A lone tryptophan stood out among the residues of this binding site, a broad aromatic surface on a helix in a neighborhood otherwise rich in acidic and polar side chains. It belonged to a xylose isomerase-like TIM barrel domain-containing protein from Lactobacillaceae, and the binder was a nanobody of 122 residues.

The target sequence: MKVSVNTAVFLHDIKNGKSQSECLQDLVMLPIDNIEVRGELFDEATEAKELEQIKVLCNNNAWGFFYSIPEQLFQIDQVNPNLSIYLQMANKYHIKQFKISKGDLTKITDQQLKELKALLEQYEVTVTIENEPNENGTIEAFQKDLTKIHQAKIPVGYTFDSGNWYWIYETPTLALTSLVDQISVFHLKDIKNKQTVMLDNGATDWRNLVKKIATDVPIFLEYDIPSQNLLHQIELVNSVIDDSVVEL

The starting nanobody: QVQLQESGGGSVQAGGSLTLSCAASGYTFGTAGMGWFRQAPGKENEGVAAIGFRGGLTTYADSVKGRFTISRDNAKDTVYLRMNSLKPEDTAIYYCASYLWDEGRSAFIWYWGQGTQVTVSS

Predicted complex (target, then binder):
Amino acid sequence: MKVSVNTAVFLHDIKNGKSQSECLQDLVMLPIDNIEVRGELFDEATEAKELEQIKVLCNNNAWGFFYSIPEQLFQIDQVNPNLSIYLQMANKYHIKQFKISKGDLTKITDQQLKELKALLEQYEVTVTIENEPNENGTIEAFQKDLTKIHQAKIPVGYTFDSGNWYWIYETPTLALTSLVDQISVFHLKDIKNKQTVMLDNGATDWRNLVKKIATDVPIFLEYDIPSQNLLHQIELVNSVIDDSVVEL
Amino acid sequence: QVQLQESGGGSVQAGGSLTLSCAASGYTFGTAGMGWFRQAPGKENEGVAAIGFRGGLTTYADSVKGRFTISRDNAKDTVYLRMNSLKPEDTAIYYCASYLWDEGRSAFIWYWGQGTQVTVSS
Repeated sequence: MKVSVNTAVFLHDIKNGKSQSECLQDLVMLPIDNIEVRGELFDEATEAKELEQIKVLCNNNAWGFFYSIPEQLFQIDQVNPNLSIYLQMANKYHIKQFKISKGDLTKITDQQLKELKALLEQYEVTVTIENEPNENGTIEAFQKDLTKIHQAKIPVGYTFDSGNWYWIYETPTLALTSLVDQISVFHLKDIKNKQTVMLDNGATDWRNLVKKIATDVPIFLEYDIPSQNLLHQIELVNSVIDDSVVEL
Repeated sequence: QVQLQESGGGSVQAGGSLTLSCAASGYTFGTAGMGWFRQAPGKENEGVAAIGFRGGLTTYADSVKGRFTISRDNAKDTVYLRMNSLKPEDTAIYYCASYLWDEGRSAFIWYWGQGTQVTVSS
């Protein structure tokens, strides 16, 4: 397994007018497994064309095509109605997996969960919820919500974000200890003084986190990386992945 | 800098109507979900309505469904809340909100406006 790349690594280029599809060309021939695009970084007028280009690019490089939805799954006491639009988009562009923020499921009914399960079962694409840097994203709250989702047999995985814990006075080490068995995807970033920083410049013992994750869990770089540092960051994380042989 | 400015609040008698507006700036409006939240005196903040950035699919709290309509105008970077058949229980401060990527946190969070007062007298 090799490291994967979220397009947050290109935020500096995207702010300067590059499209996500243009940025992803810089990953060709690099030792990565998957890419993850960000829904909020598309221009509405060109999004369909870019998604088709990214589909082709992923096919040509044998990359898994992941998509970060810029929405919450549970909002305003409802299942987000836009989920069905994304699920249809996955069929069209061969998107393998979505990440979506969990939101608040406190008032979501059993009937709504049953309908969500039925909707998701119509599609091959998988959906993961991510821990957020808010009161609904504490270790306790998130574990409670994951338990409810699993008891309802809803086919939703978990994207663990290593950085979001610091804003809610949790640590990624304690969170991993509690949640590791449920992790489907790992988003890797480092934090110092409540700011995202390059790996090793912050407080995160990220090598230990990576070594404890199951070997089939994709690990995404999700922080802005200057172009001259990109290959080095990829090789750095790959070296830890290669040293982390975990048999199931 | 993200800025959300609500307007259109005021006093109205029960059964009346108001339309709230929220002007957004400092980000790409068309690629963000928008919402309205409210806080009545002595109560917790609650979600009222949300509208997605893709195609305008909407979500409503049960307490306002059928009476309130959320809409957006991407050409004006504005979200609206049309409130019909107003009740005294709708009295609250109404907040416009946008769900956006915060680069410092590397996470999505809700950004809030200053709020506008709606008062419904019986």

Every structure and outcome here came from a model's predictions, and nothing was measured at the bench. Residues are numbered sequentially along each chain, with no antibody numbering scheme.

In the starting model, the nanobody's CDR3 reached from that tryptophan, W167, across to the target's R38 and P70, while CDR2 lay along the stretch from I76 to Y86. Each mutant was built on the best design so far, called the template, and compared with it.

Y99N, in CDR3, was predicted to be strongly deleterious. The nanobody's tyrosine had rested against the target's P70, E71 and Q72 and hydrogen bonded to its S101 and E132. With asparagine, the complex could not be modelled with confidence. Asparagine can form hydrogen bonds, but it probably lacked the reach and the flat surface to replace the tyrosine.

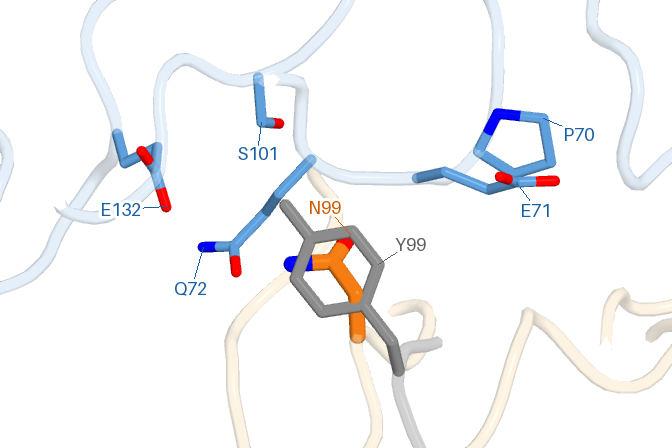
Y99N beside the target's P70, E71, Q72, S101 and E132, with the old side chain in gray, the new one in orange and target residues in blue. Only one of the repeated predictions is pictured each time, with dashes for its possible hydrogen bonds; the text counts only contacts that most of the models share.

A107R, also in CDR3, made predicted binding much weaker. The alanine had sat against the target's P133, and the arginine mutant had no reliable placement. A spot that suited a methyl group may simply have had no room for a long, charged side chain.

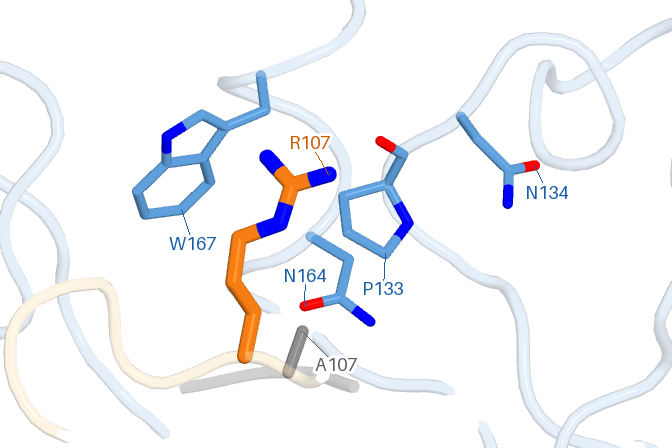
A107R laid onto the template's pose, near the target's P133, N134, N164 and W167.

The calculation heavily disfavored F53E, in CDR2. The phenylalanine had leaned on the target's P70, a typical pairing of an aromatic face with a proline ring. The mutant gave no trustworthy complex to inspect, but glutamate would have removed that face and brought a negative charge near the target's E40 and E71.

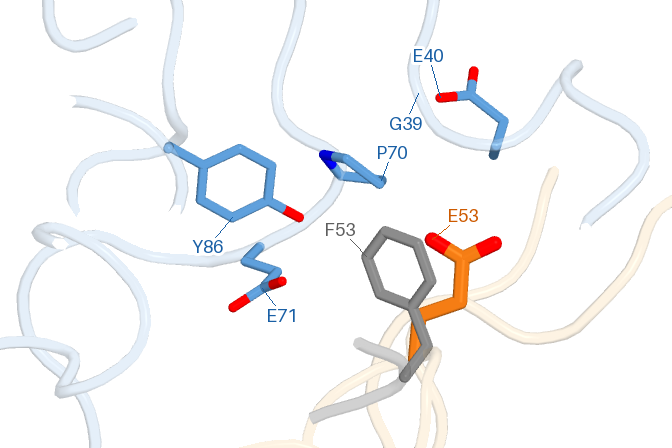
F53E with the target's G39, E40, P70, E71 and Y86.

Y99L was expected to hurt badly. Leucine offered a hydrophobic surface for the target's P70, yet the model could not settle on a binding mode. It had neither the tyrosine's ring nor the hydroxyl to reach the target's S101 and E132, which suggested that greasy bulk alone was insufficient.

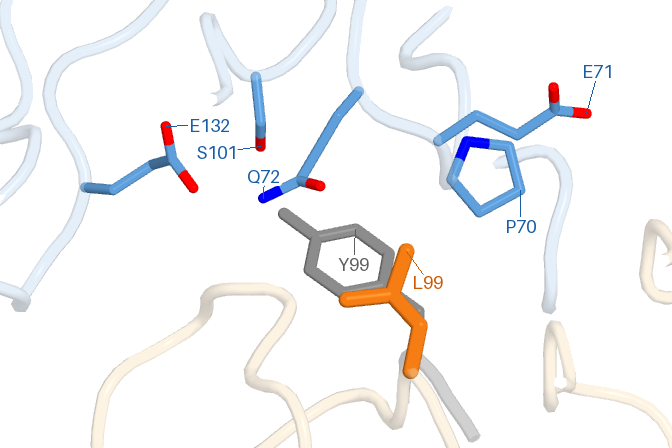
Y99L among the target's P70, E71, Q72, S101 and E132.

T58V, in CDR2, was predicted to diminish binding. Threonine and valine both only grazed the target's P81, so the contacts did not explain the loss. The two are nearly the same shape, and trading a hydroxyl for a methyl may have affected the nanobody's own loop.

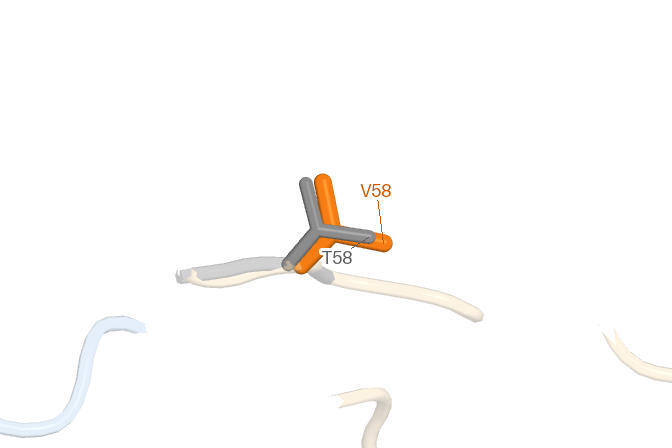
T58V, with no target residue close enough to be drawn.

With F53M, predicted binding was weaker. Methionine kept the contact with the target's P70 and also touched its G39, so the mutant still docked where the glutamate version had not. A flexible chain was probably a poorer partner for the proline than a rigid, flat ring.

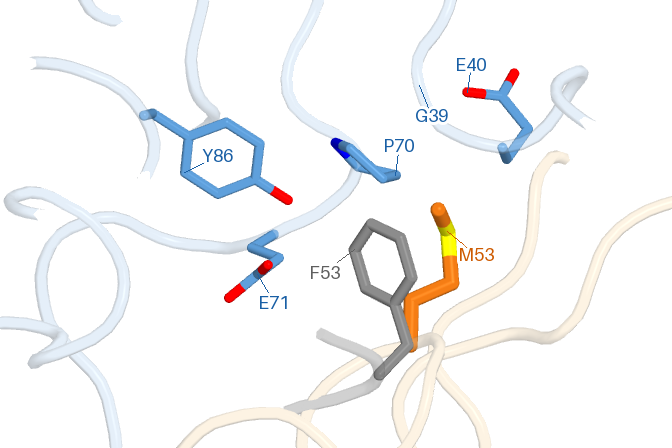
F53M near the target's G39, E40, P70, E71 and Y86.

G104D, in CDR3, was disfavored by the calculation. Like the glycine, the aspartate used its backbone to hydrogen bond with the target's T196, but the nanobody's nearby S106 no longer nestled against that threonine. The charged side chain gained no contact of its own and may have nudged the loop out of its best fit.

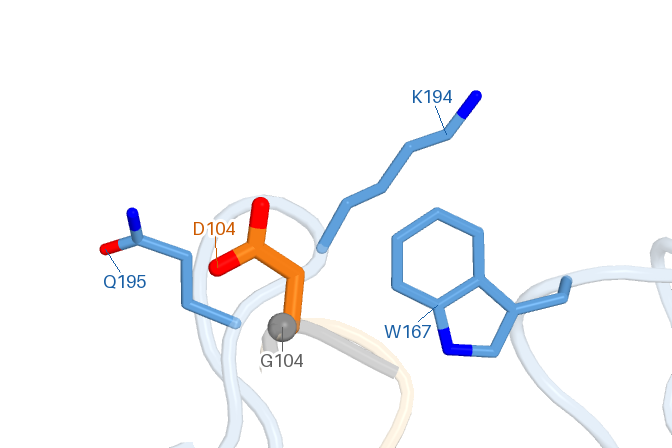
G104D beside the target's W167, K194 and Q195.

Y99K was predicted to weaken binding severely. Lysine might in principle have paired with the target's E71 or E132, but no convincing complex emerged. A polar, a hydrophobic and a positive replacement had now all fared poorly, pointing to a need for the tyrosine's ring, its hydroxyl or both.

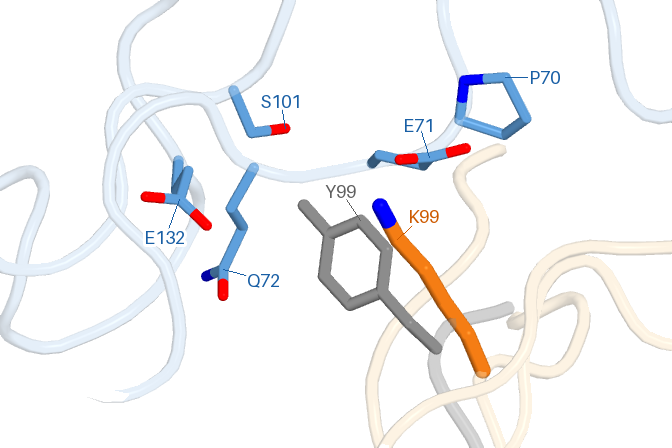
Y99K with the target's P70, E71, Q72, S101 and E132.

F108Y, in CDR3, was predicted to boost binding. The phenylalanine had lain against the target's E40 and P70. Tyrosine preserved those contacts and added hydrogen bonds to the target's R38, E40 and S68. A hydroxyl can both donate and accept, so it likely satisfied polar groups that the bare ring could not. This mutant became the template.

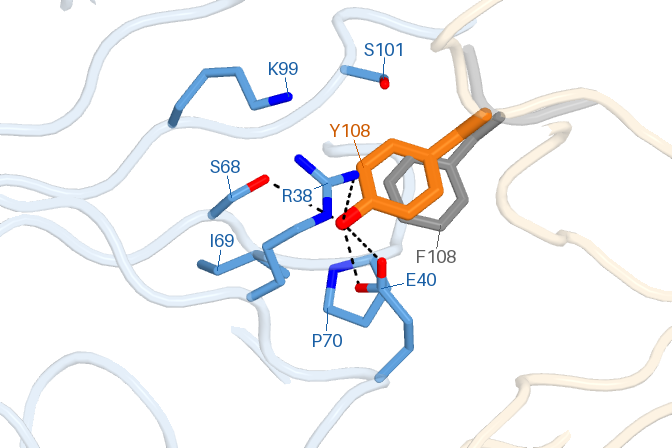
F108Y surrounded by the target's R38, E40, S68, I69, P70, K99 and S101.

S106K, in CDR3, was expected to hurt a great deal. The serine had fitted against the target's K189 and T196, hydrogen bonding to K189 through its backbone and to T196 as well. With lysine, the nanobody's position became uncertain. The longer side chain probably crowded this spot and placed its positive charge beside that of the target's K189.

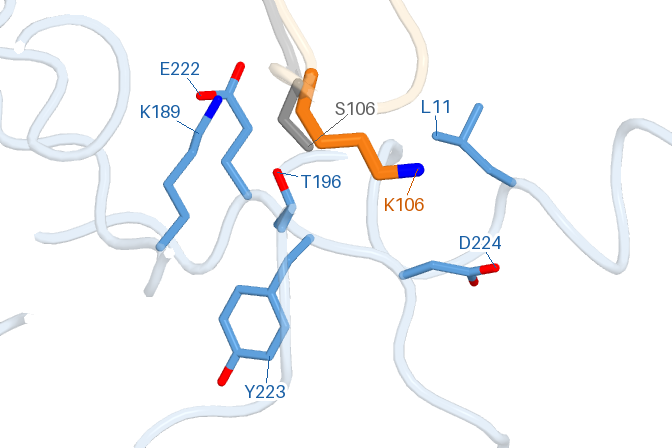
S106K near the target's L11, K189, T196, E222, Y223 and D224.

R54E, in CDR2, was predicted to be deleterious. The arginine had formed a salt bridge with the target's E47, hydrogen bonded to its Y67 and Y86, and lain against I85 and Y86. Glutamate touched the target's E44 instead, with its charge close to both E44 and E47. The nanobody's L57 and Y60 gained backbone hydrogen bonds to the target's N82 and Q78, but these apparently could not offset swapping attraction for repulsion.

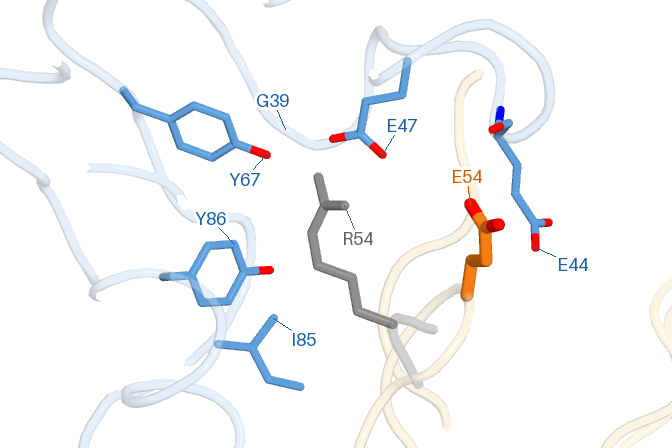
R54E with the target's G39, E44, E47, Y67, I85 and Y86.

T59L, in CDR2, was predicted to be neutral. Threonine had contacted the target's I76 and Q78, whereas leucine met Q75, Q78 and P81. The nanobody's Y60 gained a backbone hydrogen bond to the target's Q78, while its F37 and A50 lost touch with the target's I76. Gains and losses seemed to cancel, and the template kept its threonine.

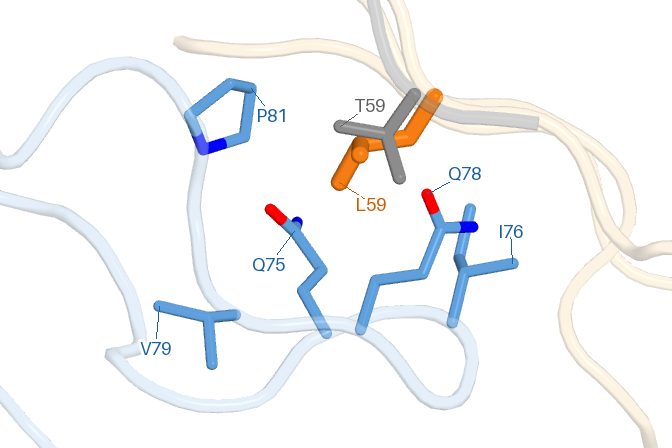
T59L beside the target's Q75, I76, Q78, V79 and P81.

F53Y left predicted binding about the same. In this template the phenylalanine touched the target's P70 and E71. Tyrosine stayed on P70, gave up E71 and hydrogen bonded to the target's Y86. Set beside the glutamate and methionine mutants, this suggested that the aromatic ring was what mattered, with little to gain from a hydroxyl. The change was not kept.

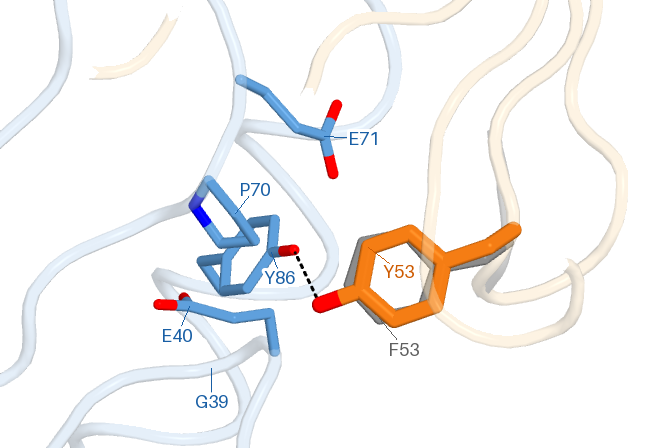
F53Y among the target's G39, E40, P70, E71 and Y86.

T58A was predicted to be beneficial. Alanine, like threonine, made only glancing contact with the target's P81, but its neighbors shifted. The nanobody's F53 gained contact with the target's G39 and E40. The nanobody's R54 left the target's Y67, I85 and Y86 and hydrogen bonded to the backbone of its F42. Since valine had been disfavored here, a small, unbranched residue may have let CDR2 settle better, though that was only an inference. The new template carried F108Y+T58A.

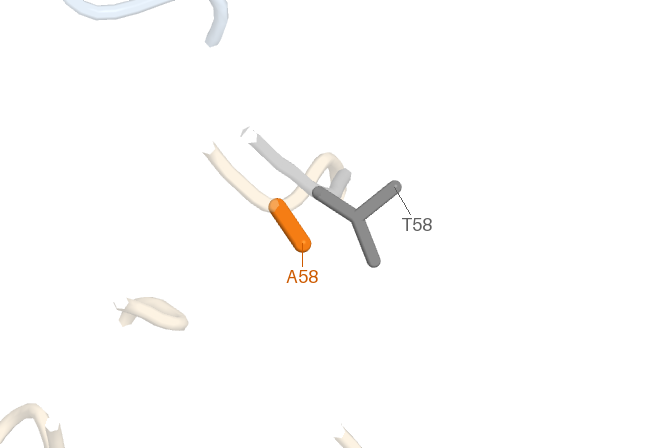
T58A, with no target residue near enough to be shown.

R105L, in CDR3, made no clear difference to predicted binding. Both side chains lay against the target's W167, and the leucine added a backbone hydrogen bond to the target's T196. The tryptophan seemed content with a hydrocarbon surface, whether from arginine's stem or from leucine, so the charge looked dispensable. The template stayed as it was.

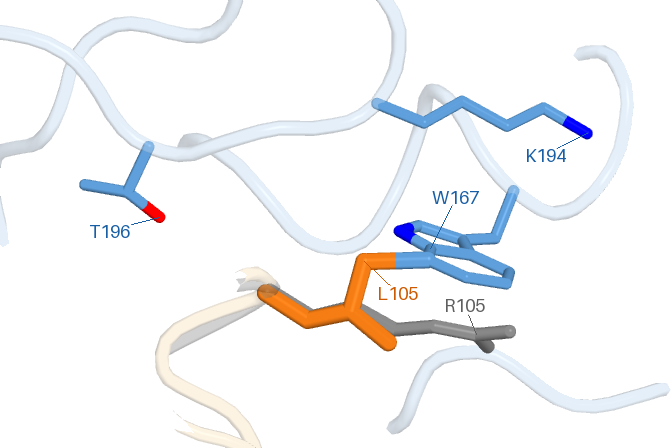
R105L next to the target's W167, K194 and T196.

The calculation was indifferent to S106A. Alanine retained the backbone hydrogen bond and close fit with the target's K189 but lost the serine's contacts with the target's T196, and the nanobody's G104 also gave up some of its hydrogen bonding there. Given the lysine result, small size probably counted for more than the hydroxyl. Serine remained in the template.

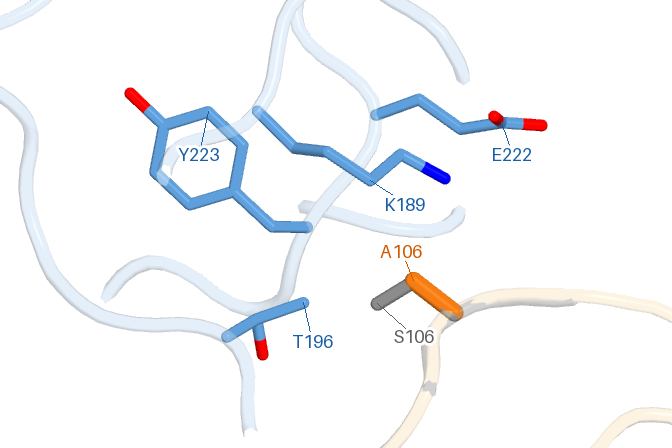
S106A with the target's K189, T196, E222 and Y223.

G104A was expected neither to help nor to hurt. Its backbone bonded to the target's T196 just as the glycine's had, while the nanobody's distant T59 traded the target's P81 for I76. A methyl was tolerated, so the earlier trouble with aspartate more likely came from charge or size than from a strict need for glycine. This change was not carried forward.

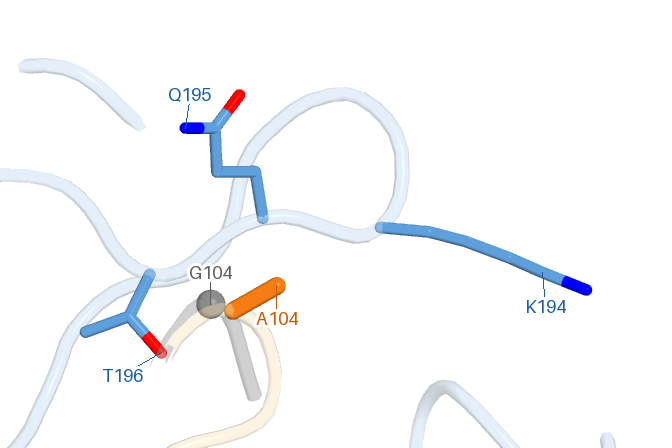
G104A beside the target's K194, Q195 and T196.

The best design overall was T58A+F108Y. The calculation favored it over the starting nanobody by a wide margin and modelled its interface with confidence.

Its sequence: QVQLQESGGGSVQAGGSLTLSCAASGYTFGTAGMGWFRQAPGKENEGVAAIGFRGGLATYADSVKGRFTISRDNAKDTVYLRMNSLKPEDTAIYYCASYLWDEGRSAYIWYWGQGTQVTVSS

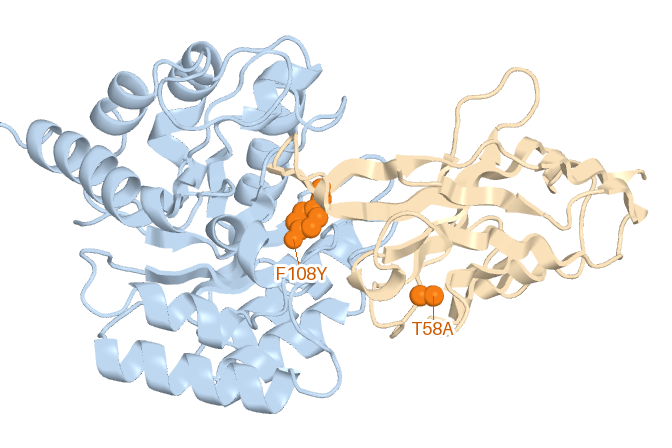
The final complex, with the target in pale blue, the nanobody in pale orange and the changed side chains, A58 and Y108, as orange spheres.

What the predictions favored against this target was, above all, a set of aromatic rings around its P70, supplied by nanobody positions 53, 99 and 108. Phenylalanine or tyrosine served at 53. Tyrosine was preferred at 99, where it reached the target's S101 and E132, and at 108, where it still hydrogen bonded to the target's R38 and E40 in the final model. Arginine suited nanobody position 54, facing the target's acidic E44 and E47.

Elsewhere the predictions favored small side chains on the nanobody: glycine or alanine at 104 and serine or alanine at 106, where the backbone bonded to the target's T196 and K189, and alanine at 107, against the target's P133. Alanine also did best at 58, apparently indirectly. Nanobody position 105 accepted arginine or leucine against the target's W167, and 59 accepted threonine or leucine. The changes the calculation advised against were non-aromatic residues at nanobody positions 53 and 99, acids at 53, 54 and 104, long positive side chains at 106 and 107, and valine at 58.